# A nanobody against a Sphingomonadaceae XRE family regulator

The surface this nanobody covered was a mostly helical patch on an XRE family transcriptional regulator from Sphingomonadaceae, where acidic and polar side chains lay beside small residues and a tryptophan. Every structure and binding verdict here came from computation, and none from experiment.

Target sequence: MKTIYAACLSRLGLSQSEAASRHGVRIDTVKSWSAGRNPVPQGAWDDLRAYEAQIVDRSEGIREAWESNGEIREIVATWQDARGLMALADFVLNAPVRPG

Starting nanobody: QVQLVETGGGLVQTGGSLRLSCKASGRTAAILIMGWFRQAPGKERDFVAKIHWSFGTTTYADSVKGRFTISRDNASNMVYLLMNNLKPEDTAVYYCAAGLGNPPGDWSVSEVDYWGQGTQVTVSS

Predicted complex (target, then binder):
């Protein structure tokens, strides 16, 4: 069974291990939420919203750089973590004009 | 960009109590952890307490356990440090701190993403 929590992790590019670390809970707890065996507490949803906000903030930085340069160029993934990669993906998917 | 403003510092007698407040403003939706550090004269900035913004889980330095309580009010973007049974060695500048990650255990200075300007707490004998 695919749960909304599991779908949010997938959308955010978070592994269960990474989510457990961010929440400060055991990985078994995240697995239980992902499988629908236990209800997801509000704190888990709030944490995922914070992660999304971090991605959006980085994505806005990319957009500002793109618009200021006025140039078409390939987006180069220089970021070392999932959060950085998701920010690049968010920018690409929400850009008003697709790069070259 | 997150701004942190501390209030509530001052002069207090040994055995007294004081409550520090920190207001977060700006892009606060991204904050995962808030907490407090302190720096006594001639010493390094030391961890005091932290609270997980979403889950409310708290961690305290051993030197303050049982005497200090950290709490939060998410609706107003406030974090508080209630300091009871104050001692002269608690005299320091107290800094509000915010982080985007959730490191385990005590929070180190290098892991903090945003700092407040600090508020002086002086405990007299």
């Amino acid at each position: 069974m695919k749960t909304i929590y599991a779908a949010c992790l997938s959308r955010l590019g978070l592994s269960q291990s990474e989510a457990a670390s961010r929440h400060g809970v055991r990985i078994d707890t995240v697995k239980s939420w992902s499988a629908g065996r236990n209800p997801v507490p509000q704190g888990a949803w709030d944490d995922l919203r914070a992660y999304e906000a971090q991605i959006v903030d980085r994505s806005e930085g990319i957009r500002e750089a793109w618009e200021s340069n006025g140039e078409i160029r390939e987006i180069v993934a220089t970021w070392q973590d999932a959060r950085g990669l998701m920010a690049l993906a968010d920018f690409v998917l929400n850009a008003p004009v697709r790069p070259g | 960009q997150v701004q942190l403003v501390e209030t509530g510092g001052g002069l207090v007698q040994t055995g007294g109590s004081l409550r520090l407040s920190c207001k977060a403003s700006g892009r606060t939706a991204a904050i995962l952890i808030m907490g407090w550090f302190r720096q006594a004269p001639g010493k390094e900035r030391d961890f005091v307490a932290k609270i997980h913004w979403s889950f409310g889980t708290t961690t305290y330095a051993d030197s303050v356990k049982g005497r200090f309580t950290i709490s939060r009010d998410n609706a107003s973007n406030m974090v508080y440090l209630l300091m009871n049974n104050l001692k002269p060695e608690d005299t320091a500048v107290y800094y509000c701190a915010a982080g985007l990650g959730n490191p385990p255990g005590d929070w180190s200075v290098s892991e903090v993403d945003y700092w407040g300007q600090g508020t002086q707490v002086t405990v007299s004998s």

Numbering ran sequentially along each chain, without an antibody scheme. Every replacement was in the binder, and each trial was built on and compared with the best design so far, the incumbent.

## Trial 1: A29L+H52R+L100Y

In the binder's CDR1, A29 grazed target A50 and A53. H52, in CDR2, hydrogen-bonded to the backbone of target R22, while L100, in CDR3, lay against target Q54 and bonded to it through its backbone. The model suggested that these replacements left affinity far lower. No reliable pose emerged, so the cause stayed open.

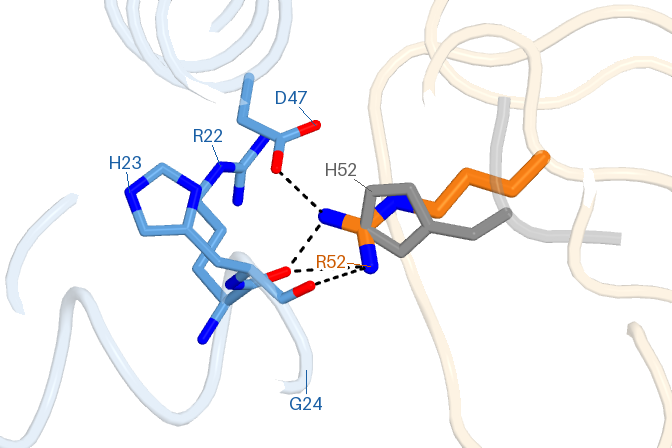
H52R near target R22, H23 and D47, with the old side chain gray, the new one orange and target residues blue, as in all close-ups. In every panel, a dashed line is a polar contact in that particular model; the text follows the consensus of the predictions, so the two can differ.

## Trial 2: R27Y+A30Y+F55Y

Binder R27, in CDR1, formed a salt bridge with target D57. Nearby A30 rested on target A53 and Q54, its backbone bonding to the latter, and F55, in CDR2, nestled against target H23, W33, G43 and A44. The complex with three tyrosines was likely much looser. It had no dependable pose, perhaps because the added bulk could not fit.

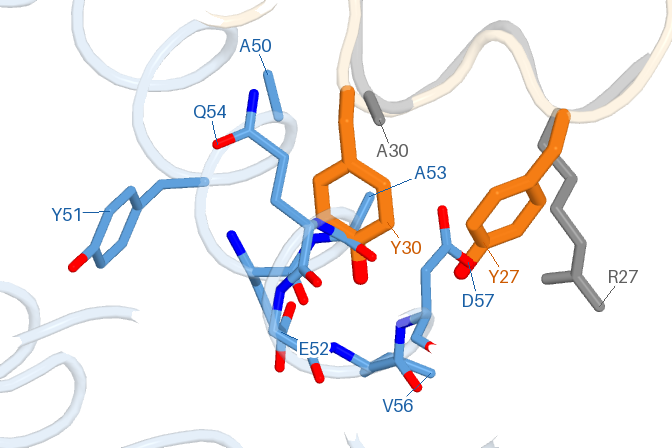
A30Y and R27Y, overlaid on the incumbent's pose, near target A53, Q54 and D57.

## Trial 3: A30G+D106P+S108R

Binder A30 touched target A53 and Q54, whereas D106 and S108, in CDR3, made no lasting target contact. With these replacements, the target was expected to be held more tightly, and the variant became the incumbent. G30 gave up the packing but kept the backbone bond to Q54, and P106 and R108 still lacked steady contacts. Altered loop conformations might have helped, but no one replacement could be credited.

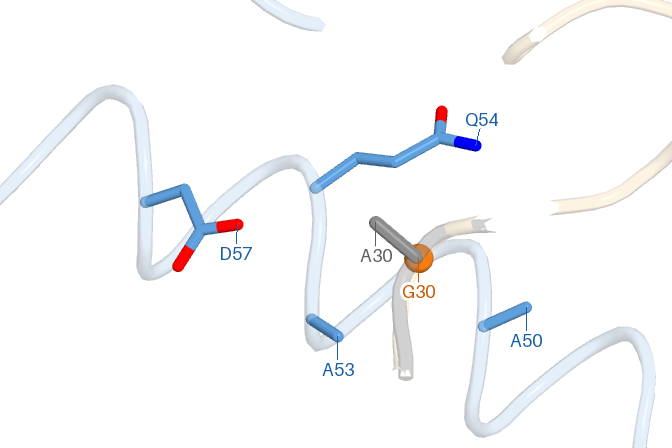
A30G beside target A50, A53, Q54 and D57.

## Trial 4: H52R

Here the binder histidine that bonded to target R22's backbone was replaced alone. Computed binding was far weaker. Yet R52 bonded to the backbones of target R22 and H23, leaned on H23 and formed a salt bridge with D47. Meanwhile binder L32 lost R22, and binder S54 traded its packing and backbone bond with D47 for a different hydrogen bond. The long arginine probably unsettled its neighbours at a cost its new contacts could not repay.

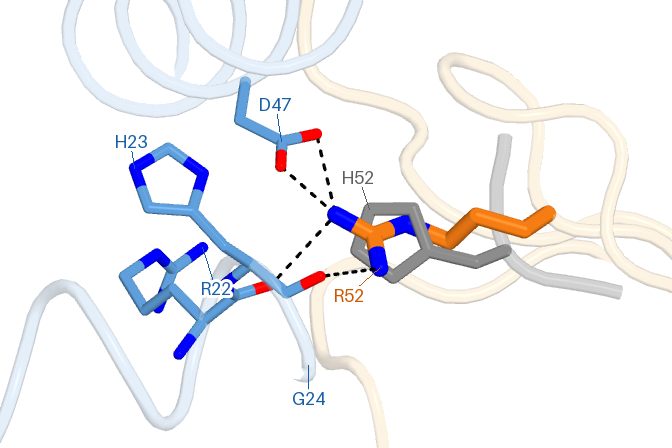
H52R among target R22, H23, G24 and D47.

## Trial 5: G30Y+F55Q+N102Y

Binder G30 made its backbone bond to target Q54, and F55 sat by target H23 and W33. N102, in CDR3, bonded to the backbones of target S21 and R22 and rested on R22. The combination appeared severely detrimental to predicted binding. No convincing pose remained, possibly because three contact points changed at once.

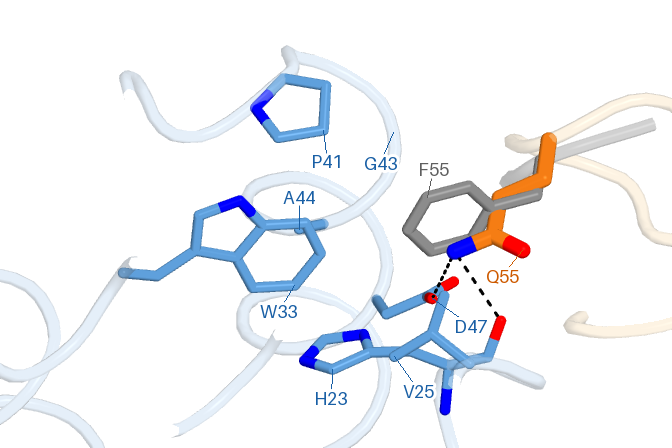
F55Q near target H23, W33, G43 and A44.

## Trial 6: L32T

Binder L32, in CDR1, lay against target R22. The L32T variant's engagement with the target likely intensified greatly, and it became the incumbent. T32 hydrogen-bonded to both R22 and Q54 of the target, and binder H52 gained packing against target D47. A short side chain with a hydroxyl apparently suited these polar neighbours better than leucine, whose side chain cannot hydrogen-bond.

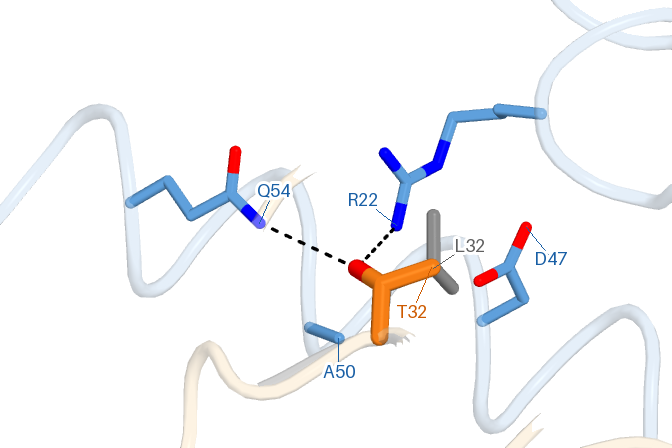
L32T with target R22, D47, A50 and Q54.

## Trial 7: F55I

The ring of binder F55 touched target H23, W33, G43 and A44. The model suggested that isoleucine left affinity lower than before. I55 reached only H23 and G43, and binder S54 lost its contact with G43. Hydrophobicity alone seemed insufficient: a broad, flat ring probably covered this patch better than a branched chain.

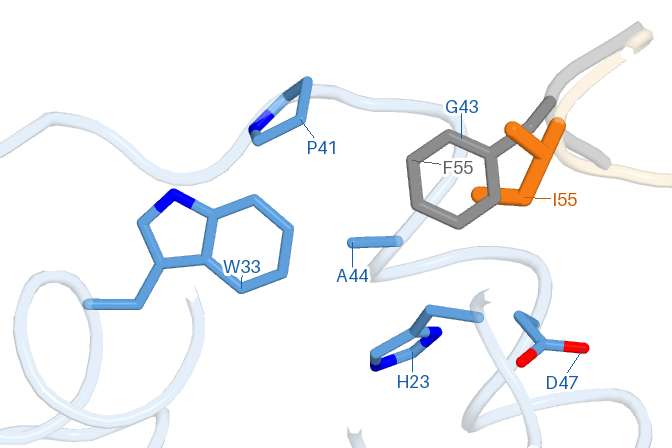
F55I near target H23, W33, G43 and A44.

## Trial 8: I31M+S54Y+L100E

Binder I31, in CDR1, brushed target A50, and L100 lay on target Q54. S54, in CDR2, fitted against target G43, D46 and D47, bonding to D47's backbone. The resulting complex was likely far looser than the incumbent's, and no trustworthy pose was found. Crowding by tyrosine and a new negative charge near an acidic surface were both plausible causes.

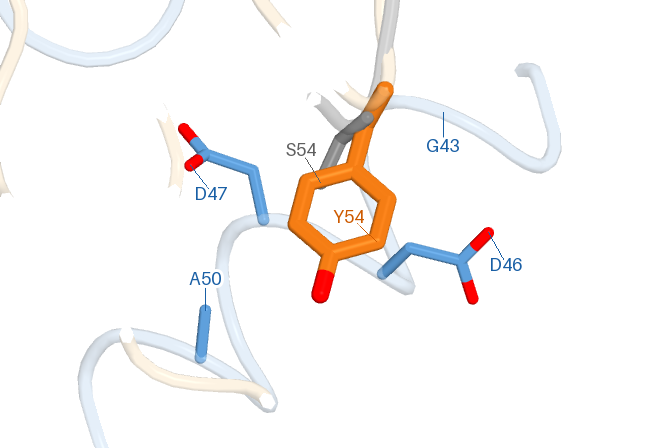
S54Y beside target G43, D46, D47 and A50.

## Trial 9: H52Y+F55Q+N102Y

Binder H52 and N102 both bonded to the target backbone at R22, while F55 covered the patch around target W33. Had these replacements been adopted, the predicted hold on the target would have been much weaker. The variant had no clear pose. It shared F55Q+N102Y with trial 5, which cast suspicion on that pair without separating them.

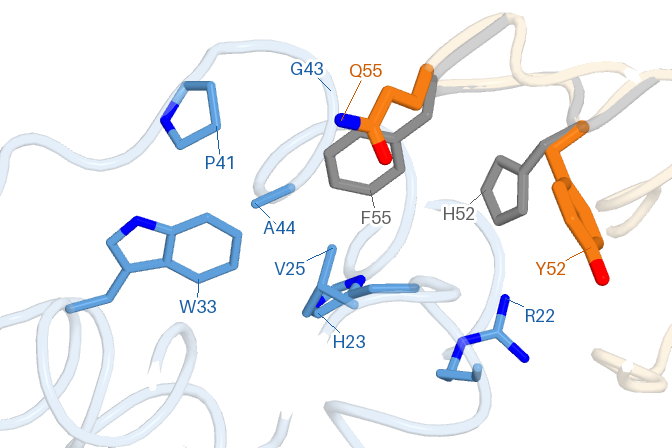
F55Q and H52Y, overlaid on the incumbent's pose, near target R22, H23 and W33.

## Trial 10: A29W

Binder A29 only skimmed target A50 and A53. The computation gave weaker binding for A29W. Tryptophan skimmed the same two residues, so its bulk bought no new interface, and the contacts did not explain the decline.

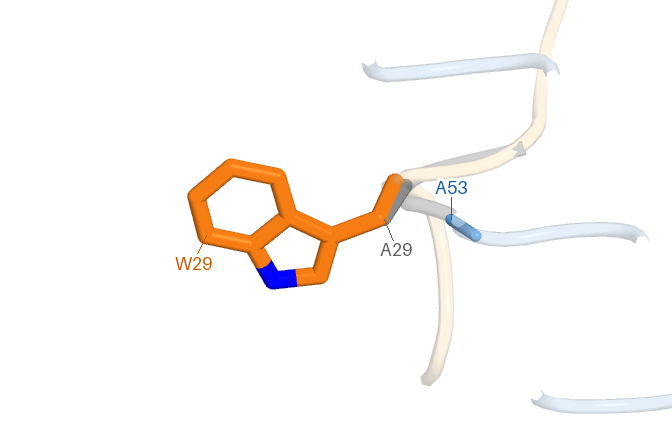
A29W beside target A53.

## Trial 11: S54N+L100H+N102L

Binder S54 bonded to the backbone of target D47, L100 lay on target Q54, and N102 bonded to the backbones of target S21 and R22. These replacements appeared very harmful to modelled binding, leaving no credible pose. Leucine could not reproduce asparagine's side-chain hydrogen bonding, though either of the other changes might also have mattered.

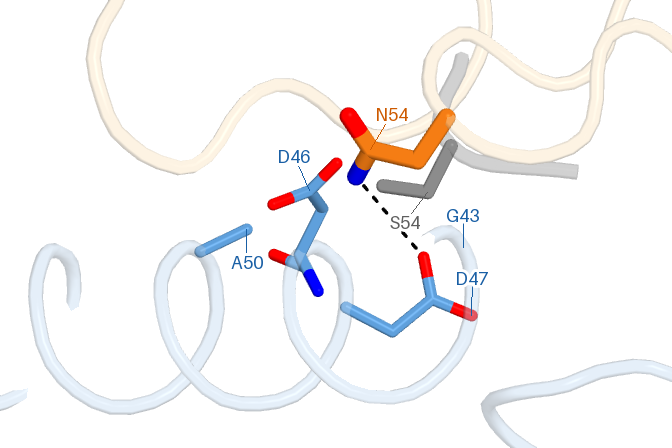
S54N near target G43, D46, D47 and A50.

## Trial 12: R27Y+I31W+S54H

In the incumbent, binder R27 formed salt bridges with target D57 and E60, I31 brushed target A50, and S54 bonded to target D47's backbone. This variant's engagement likely faded sharply. Y27 lay on D57 and bonded to the backbone of target A53, while W31 still only brushed A50. H54 added packing against A50 but lacked serine's hydrogen bond. The lost polar interactions may have outweighed the extra packing.

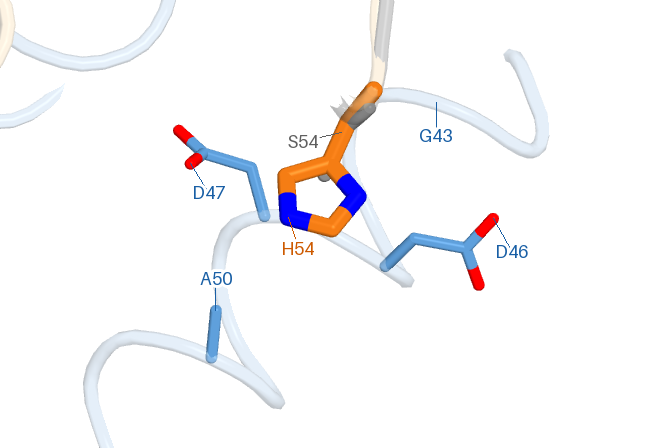
S54H against target G43, D46, D47 and A50.

## Trial 13: R27H+S54H+F55L

These replacements took away binder R27, paired with target D57 and E60; S54, bonded to target D47; and F55, set against target W33. The model suggested that affinity fell far below the incumbent's. H27 touched and hydrogen-bonded to D57, and H54 again lacked the bond to D47. L55 reached target H23, G43, A44 and D47 but, like isoleucine, missed W33. The CDR2 losses echoed earlier trials and plausibly contributed.

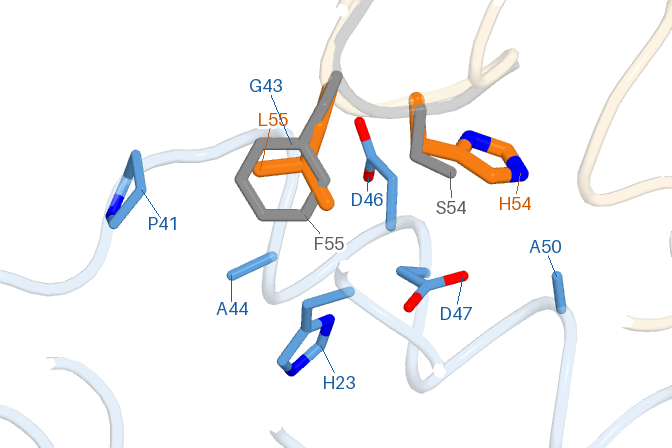
F55L and S54H near target H23, G43, D46 and D47.

## Trial 14: R27W

This time binder R27, with its salt bridges to target D57 and E60, changed alone. The complex was likely about as tight as before, and the incumbent stayed. W27 spread over target A53, Q54 and D57, apparently making up in packing what it lost in charge pairing. Lost salt bridges alone therefore seemed unlikely to explain trials 12 and 13.

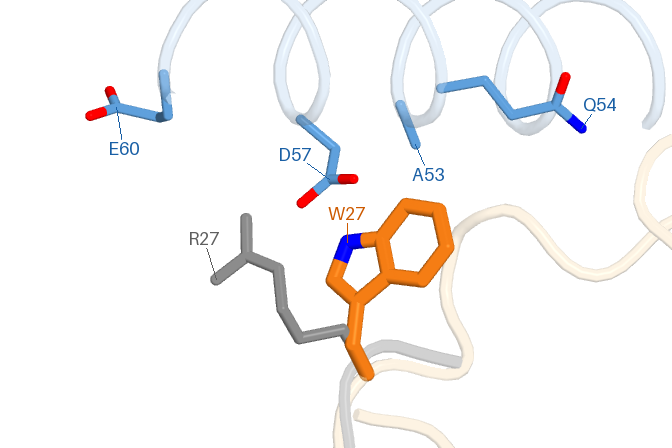
R27W beside target A53, Q54, D57 and E60.

## Trial 15: G30M+S54I+F55I

Binder G30 bonded to target Q54, while S54 and F55 together covered the area around target G43. With these replacements, the target was predicted to be held far more weakly, and no pose could be trusted. F55I had already been unfavorable alone, and extra bulk at the other two positions may have deepened the loss.

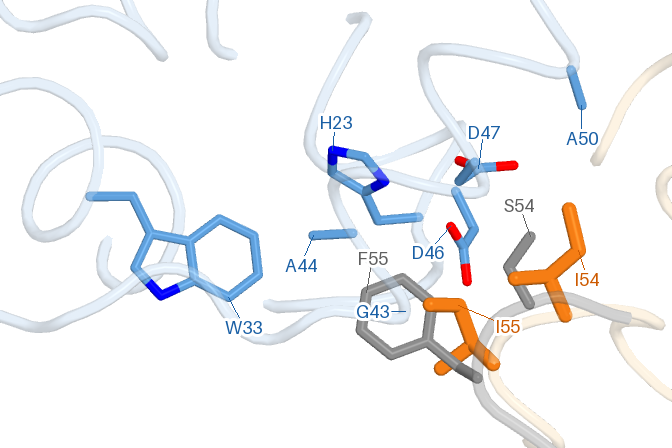
F55I and S54I near target W33, G43, D46 and D47.

## Trial 16: I31A

Binder I31 made only glancing contact with target A50. Computed binding was weaker with alanine. A31 grazed target Q54 instead, while binder R27 gained packing on target D57 and binder L100 gained a backbone bond to target R83. Those gains did not account for the outcome; isoleucine may have supported the shape of CDR1.

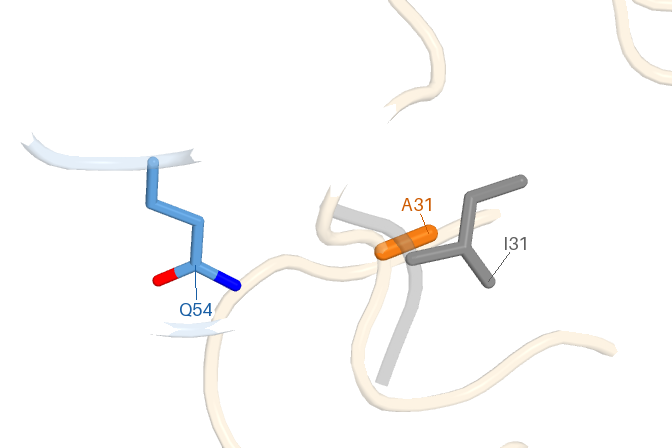
I31A beside target Q54.

## Trial 17: S54D

Binder S54 sat against target G43, D46 and D47, bonded to the last one's backbone. Aspartate appeared highly detrimental to predicted binding, and no reliable pose survived. Repulsion from the two target aspartates was a likely cause. Because every combination with a larger neutral residue here also fared badly, limited room may have contributed too.

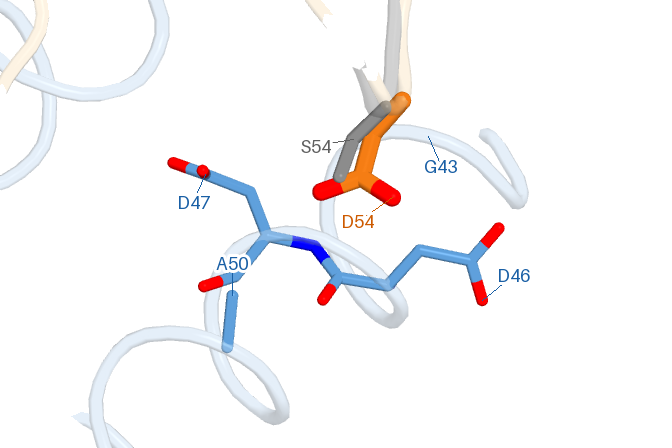
S54D, overlaid on the incumbent's pose, near target G43, D46 and D47.

## Trial 18: F55R

Binder F55 lay against target H23, W33, G43 and A44. The F55R variant's engagement likely dropped steeply, with no convincing pose. Despite the acidic residues nearby, a flexible, charged side chain seemed a poor substitute for the nonpolar ring.

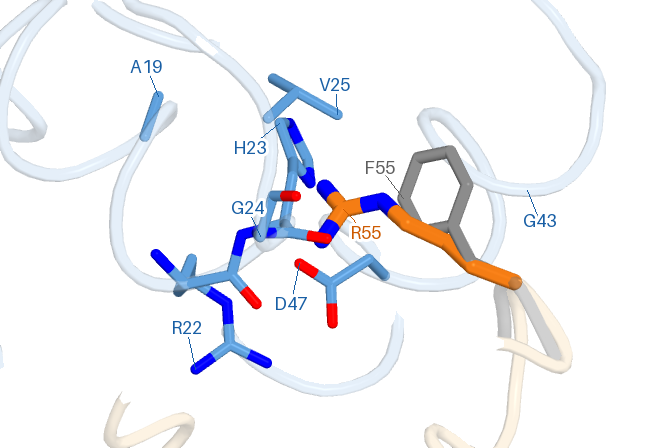
F55R, overlaid on the incumbent's pose, near target R22, H23, G43 and D47.

## What the target wanted

The best design came from trial 6 and carried A30G+L32T+D106P+S108R. Its interface was modelled with confidence, and its predicted binding far exceeded that of the start.

Final nanobody: QVQLVETGGGLVQTGGSLRLSCKASGRTAGITIMGWFRQAPGKERDFVAKIHWSFGTTTYADSVKGRFTISRDNASNMVYLLMNNLKPEDTAVYYCAAGLGNPPGPWRVSEVDYWGQGTQVTVSS

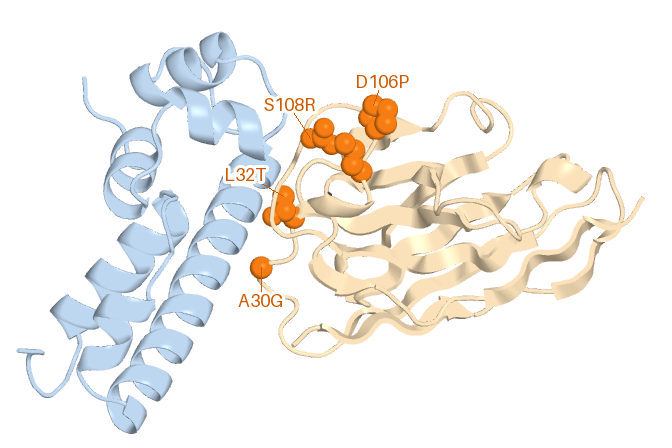
The final complex, with the target pale blue, the binder pale orange and side chains changed from the start as orange spheres.

The predictions favored compact polar residues at the binder's hydrogen-bonding positions: T32 between target R22 and Q54, H52 at R22's backbone, and S54 at D47's backbone. Beside them, they favored phenylalanine at binder position 55, spanning target H23, W33, G43 and A44.

Binder G30 and L100 made backbone bonds to target Q54, and N102 held the target backbone at S21 and R22, although these three positions were only ever varied in combinations. Binder position 27 was more forgiving, accepting either arginine for salt bridges or tryptophan for packing.

Among single replacements in the binder, the predictions argued against arginine at 52 or 55, aspartate at 54, isoleucine at 55, tryptophan at 29 and alanine at 31. Changing several contact residues at once was consistently unfavorable. The clearest predicted gain came from one small side chain that matched the polar groups already around it.